Binder substitutions at the aromatic face of a Brevundimonas cold-shock protein

The site on this Brevundimonas cold-shock protein exposes phenylalanines and a methionine on a sheet bordered by charged side chains. A binder has to cover that oily surface without stranding the polar groups around it. All structures here are modelled, and every effect on binding is a computed judgment of the predicted interface, not a measurement.

Target sequence: MDFDELVRIGWSPTLWKEEAAMPTGTLKFVSPDGRFGMISRDDKAPKVFVHINEARRAGLEDLPFGARFRFDVDADTETRPQAINLERL

Starting 94-residue minibinder: SPEDRAILEYLDKMEDFMENNYKYMSEEQREEFLEVIRYIEENGSVEDYEVEEPEESDLGIMVHVIKLMLRKYPGYRREIIRRIKRLLRRLEAQ

Backbone model:
């Protein structure tokens, strides 16, 4: 079965990869000026950096310490991973 | 005191932040960060040490957060620096 036939029947390598469970976690650090934070992940993977702009995209005014989020991790090989697409739980 | 305990717990979280950012820093940035720590120890302040826009680099973010911590908690300057030096010594041993 070739690749074109897999796509025709609805198979997608990108869709399969993106169906993995989204991480969840708790905001455990907020810098003194409120611009930067660290989310402690429930799955015990390394903590992930978050910028206040991502909270603002999610409709929040700030990074609320102790808040819980569902999120994606945007990992660039040349920069630190960061949380994006926040959804407050 | 409850206030002291809360501040020390926040310093624990600052250390986690520093560690998670330090591992993405280049060797050159790490060397510059060590110079910042020496500068603070020798001068008792970091106000004369300017950094580029903090959102532009892991080094800039680290130095920016240290400046904010020292400004917000002046009575904990020695403790803040001691914790950062201990962290760096541990990370260099890895």
């Amino acid at each position: 079965m070739d690749f074109d036939e897999l796509v025709r029947i609805g198979w997608s390598p990108t869709l399969w990869k993106e169906e993995a469970a989204m991480p969840t976690g708790t905001l455990k650090f907020v810098s003194p000026d409120g611009r930067f934070g660290m989310i402690s992940r429930d799955d015990k993977a390394p903590k992930v950096f978050v910028h206040i702009n991502e909270a603002r995209r999610a409709g929040l005014e700030d990074l609320p310490f102790g808040a819980r989020f569902r999120f994606d991790v945007d990992a660039d090989t040349e920069t630190r991973p960061q949380a994006i697409n926040l959804e407050r739980l | 005191s409850p206030e002291d305990r809360a501040i020390l717990e926040y310093l624990d979280k600052m250390e986690d932040f520093m560690e998670n950012n330090y591992k993405y820093m280049s060797e050159e940035q790490r060397e510059e960060f060590l110079e910042v720590i020496r500068y603070i120890e020798e001068n008792g302040s970091v106000e004369d040490y300017e950094v580029e826009e903090p959102e532009e680099s892991d080094l800039g973010i680290m130095v920016h957060v240290i400046k904010l911590m020292l400004r917000k908690y002046p009575g904990y300057r020695r403790e803040i620096i001691r914790r950062i030096k201990r962290l760096l010594r541990r990370l260099e041993a890895q």

Binder helix 1 lays Y10 and F17 on the target's sheet, helix 3 adds I61, and a loop places E55 by target R35 and H51. Each design is compared with the reference, the best so far, initially this one. Substitutions are always in the binder.

F17V with E55Y is predicted to impair binding greatly, and no reliable complex emerges. F17 had covered target F29, F36, M38 and F49, a span probably beyond valine, while tyrosine cannot keep E55's salt bridge to target R35. Either loss could be responsible.

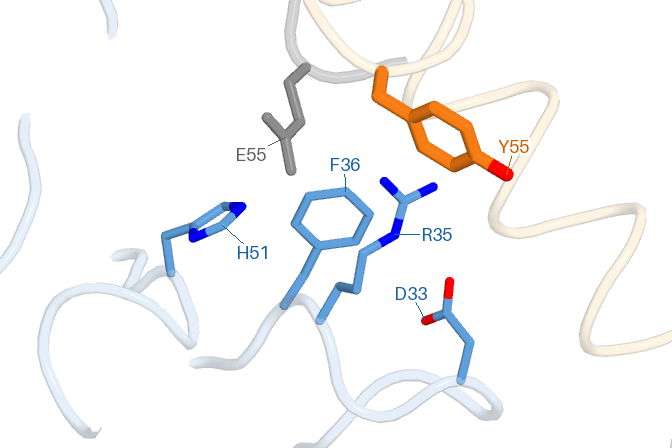
E55Y overlaid on the earlier pose near target D33, R35, F36 and H51, with the old side chain gray, the new orange and target residues blue. Here and below, any dashes link polar atoms that lie close in one sampled model; only those that persist from model to model count as bonds in the text.

Y24Q is predicted to improve binding greatly and becomes the reference. The tyrosine lay against target R80 and P81, whereas glutamine only grazes target P46. Binder E55 and S57 gain backbone hydrogen bonds with R80, although salt bridges to target K47 and R35 disappear. The benefit may come from the loop settling differently.

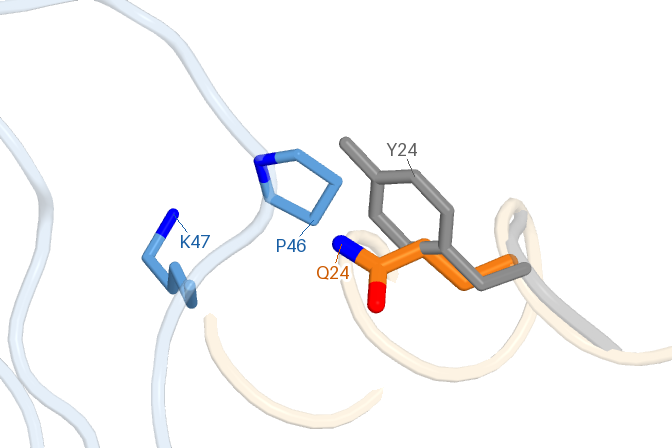
Y24Q near target P46 and K47, with the old binder overlaid on the new pose.

Combining Q24Y with E56D sharply impairs predicted binding. Y24 returns to target R80 and P81, and D56 makes a backbone hydrogen bond to R80, but binder E55 loses its own and leaves target F49. Undoing the previous substitution may be explanation enough.

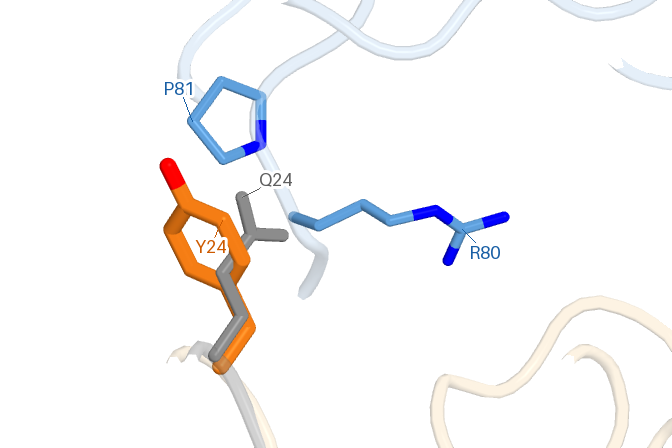
Q24Y beside target R80 and P81, with the old binder overlaid on the new pose.

For M14F with E56D, the prediction is a severe impairment, with no dependable placement of the binder. M14 only brushed target F29, and E56 only brushed target R80. A rigid ring at 14 might crowd the interface, but these slight contacts settle nothing.

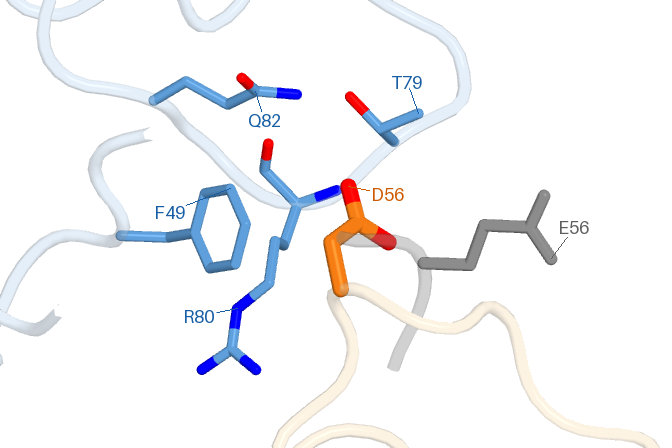
E56D overlaid on the earlier pose near target F49, T79, R80 and Q82.

N20L with L70A is expected to weaken binding greatly. Leucine rests on target K47, which asparagine hardly reached, while binder L68 loses target F36. Position 70 has no lasting target contact, so alanine there may act by loosening the binder's own packing.

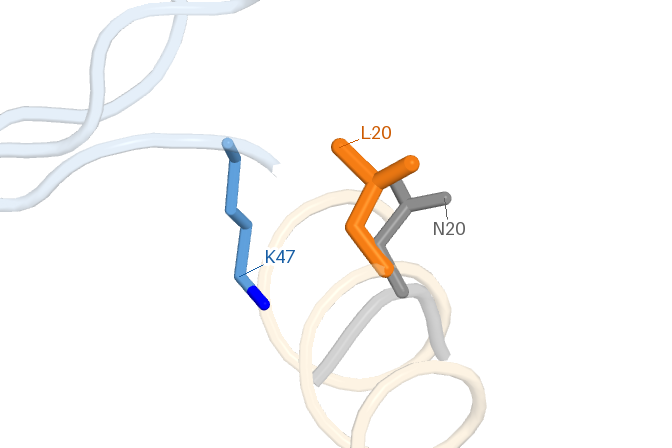
N20L beside target K47.

Predicted binding also falls steeply with K13N and G60S. Asparagine keeps the lysine's contact with target F65, and position 60 stays clear of the target. Binder P54 and E55 lose their hold on target F36, F49 and R80, a shift that neither substitution obviously explains.

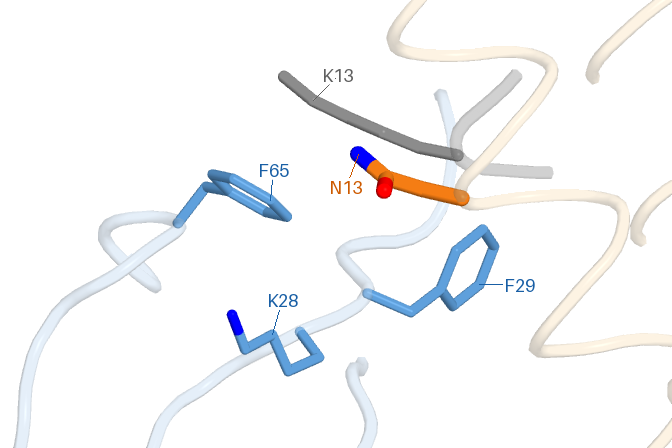
K13N near target K28, F29 and F65.

H64F alone is predicted to impair binding heavily, leaving the binder's position uncertain. H64 has no persistent target contact in the reference, but hydrogen-bonds to target D33 and R35 in the starting design. Phenylalanine plausibly suits that charged edge poorly.

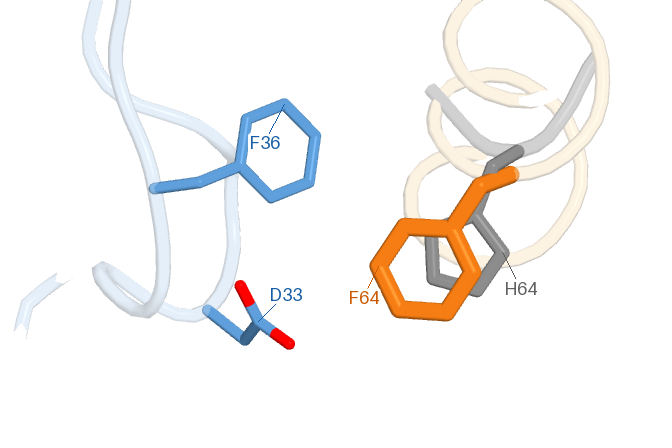
H64F near target D33 and F36.

Y10F causes a large predicted impairment, and the model finds no convincing complex. Y10 had leaned on target P32 and hydrogen-bonded to the backbone of target V30. Since only the hydroxyl is removed, that bond likely helps anchor helix 1.

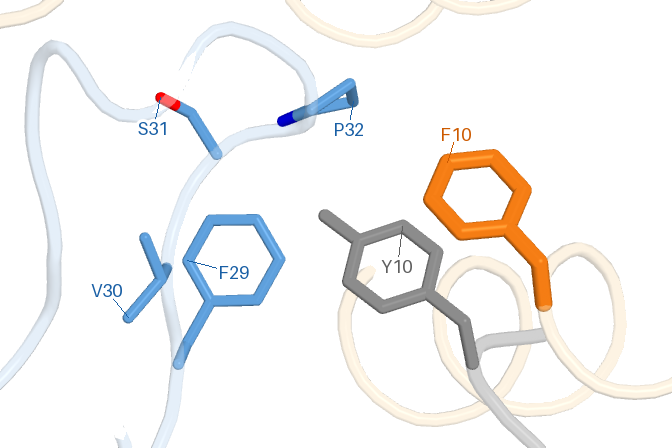
Y10F near target F29, V30, S31 and P32.

Q24Y with D58N is predicted to improve binding, and this design becomes the reference. Y24 regains target R80 and P81. N58 trades the aspartate's salt bridge for a hydrogen bond to R80, and also lies against target T79, bonding to its backbone. Only D58N separates this design from the start, so it accounts for the gain since then. An amide can donate hydrogen bonds as well as accept them, which may suit this target loop.

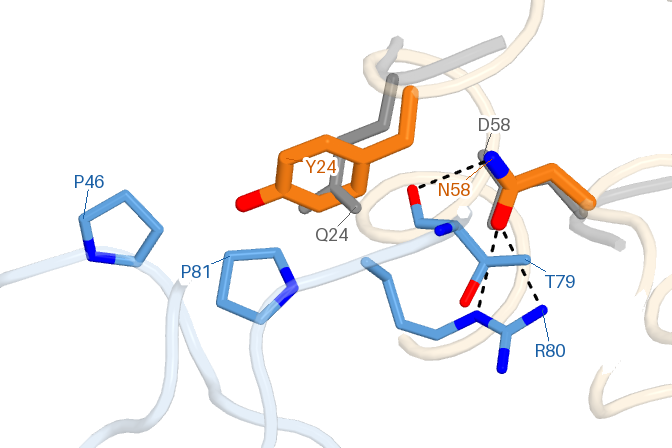
Q24Y and D58N near target P46, T79, R80 and P81, with the old binder overlaid on the new pose.

With K13Y and N58S, predicted binding is impaired. Tyrosine extends position 13 from target F65 onto K28 and F29. Serine still bonds to target R80 but loses T79, perhaps being too short, and this may outweigh the added packing.

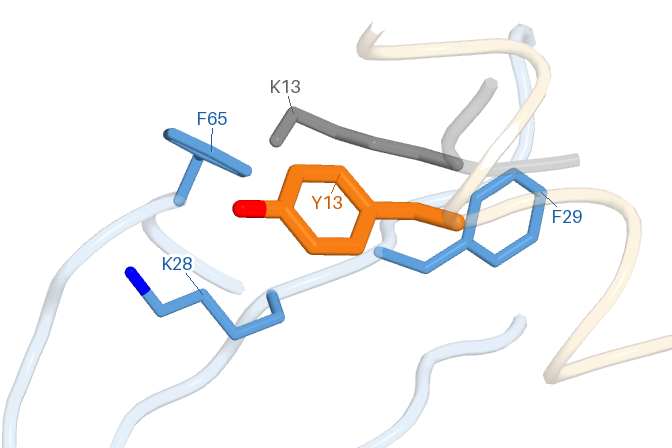
K13Y against target K28, F29 and F65.

E55Y with I61Y is predicted to impair binding substantially. Y55 covers target R35 and F36 and bonds to D33, where glutamate made only glancing contacts. Y61 meets the same target F36, F49 and R80 as isoleucine. Binder P54 and S57 lose backbone bonds to R80, suggesting that the added bulk displaces the loop.

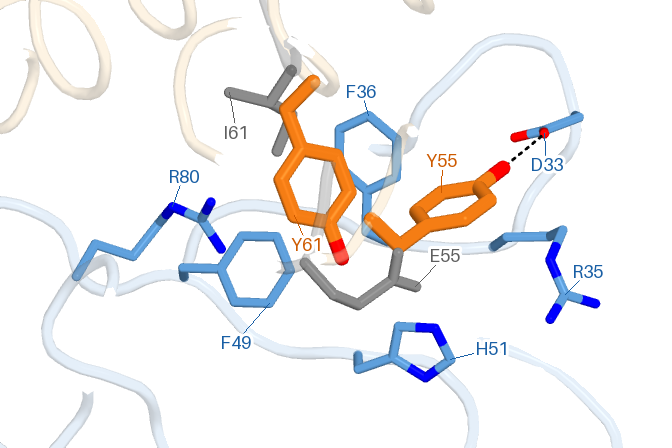
E55Y and I61Y near target D33, R35, F36, F49, H51 and R80.

Together, K13N and N20L improve predicted binding and are carried forward as the reference. N13 leaves target F65 for K28 and F29, hydrogen-bonding to the K28 backbone. L20 keeps target M38 and K47 and adds F49, extending the nonpolar cover. Each substitution appeared earlier in an unfavorable pair, so partners or background evidently matter, and neither earns sole credit.

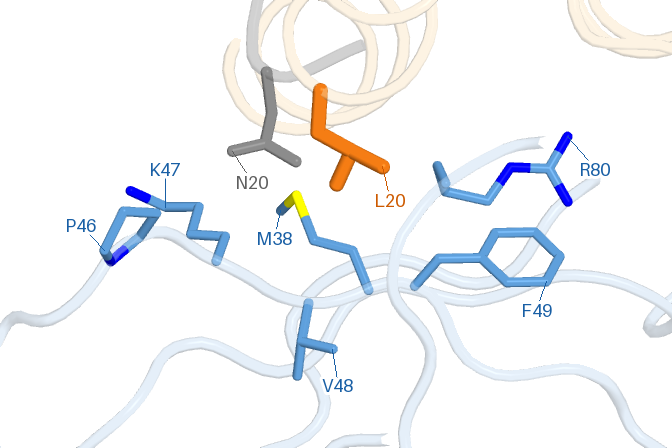
N20L near target M38, P46, K47, V48, F49 and R80.

Y10E with L20F brings a major predicted impairment. Glutamate loses the bond to target V30 and scarcely reaches F29. F20 retains the leucine's contacts and adds target R80, while binder N21 loses its bond to R80. Given the Y10F result, the missing tyrosine is a likely contributor.

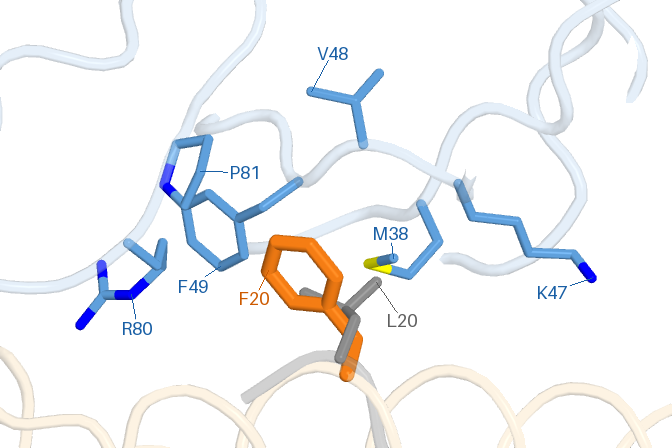
L20F near target M38, K47, V48, F49, R80 and P81.

P2E with E56D leaves predicted binding essentially unchanged, and the reference stays. Position 2 does not engage the target. D56 and binder S57 gain backbone bonds to target R80 while binder P54 and E55 leave target F36, changes that may offset each other.

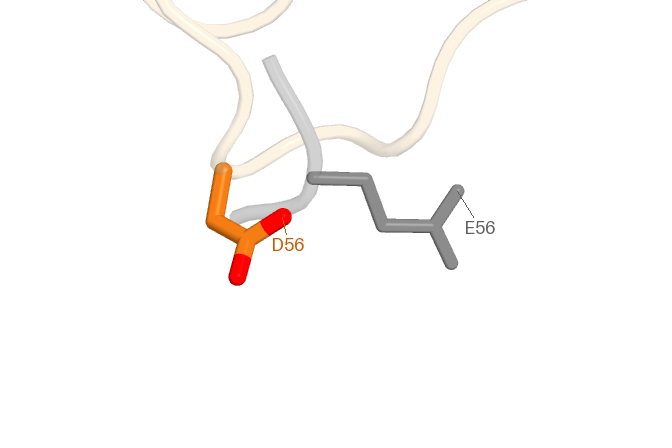
E56D, with no target residue close enough to draw.

L20E with N58P is predicted to impair binding severely. Glutamate withdraws from target M38 and F49, as might be expected of a charge beside nonpolar groups. Proline still touches target T79 but cannot make the asparagine's hydrogen bonds to T79 and R80.

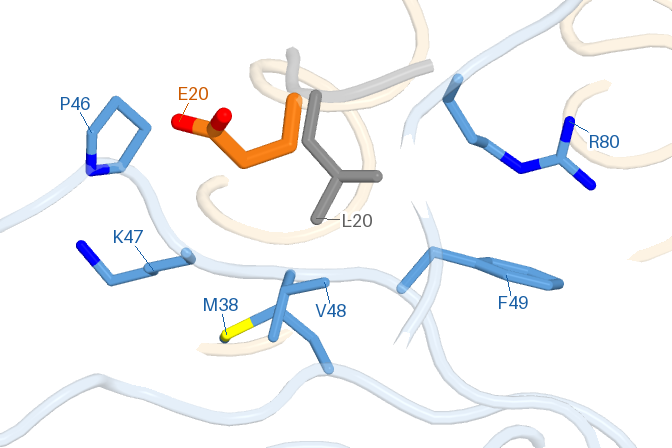
L20E near target M38, P46, K47, V48, F49 and R80.

Y10Q with N21S impairs modelled binding. Glutamine moves to target F65, giving up F29 and the V30 bond, and serine drops the hydrogen bond to target R80. Binder V65 and M69 now meet F29, apparently without making up the loss.

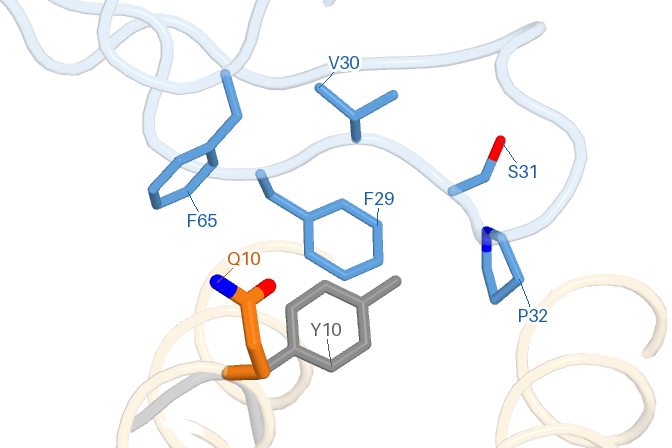
Y10Q near target F29, V30, S31, P32 and F65.

Y10W with F17T is predicted to impair binding greatly and yields no credible arrangement of the chains. Tryptophan lacks the hydroxyl suited to target V30, and small, polar threonine is unlikely to replace F17 across target F29, F36, G37, M38 and F49. Their effects cannot be separated.

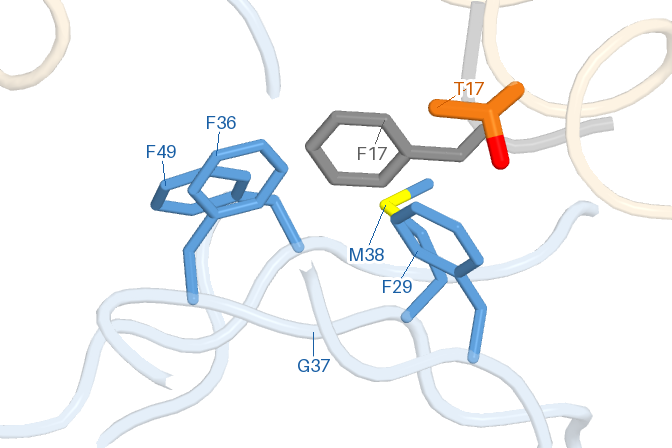
F17T near target F29, F36, G37, M38 and F49.

The best design overall carries K13N, N20L and D58N, with Y24 restored. Its interface is modelled with confidence, and its predicted binding is greatly improved over the start.

Final sequence: SPEDRAILEYLDNMEDFMELNYKYMSEEQREEFLEVIRYIEENGSVEDYEVEEPEESNLGIMVHVIKLMLRKYPGYRREIIRRIKRLLRRLEAQ

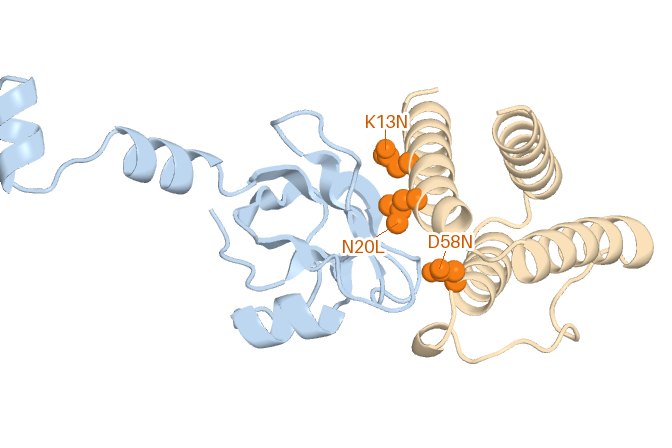
The final complex, with the target pale blue, the binder pale orange and side chains differing from the start as orange spheres.

The predictions favor a binder with a nonpolar center, formed by F17, L20 and I61 over target F29, F36, M38 and F49, although these positions were only changed in pairs. Around it they favor well-placed hydrogen bonds: tyrosine at 10 for the target's V30 backbone, asparagine at 58 for T79 and R80, and histidine at 64 for D33 and R35. Asparagine at 13, bonding to the target's K28 backbone, is supported only alongside L20. In the best model, binder Y24 covers target R80 and P81, while binder D16 and E55 pair with target K47 and R35.

The predictions argue most directly against phenylalanine at 10 or 64. Paired substitutions also caution against shrinking F17, placing a charge at 20, replacing the amide at 58, or adding rings at 14, 55 and 61. Extra contacts alone are a poor guide to predicted binding at this site.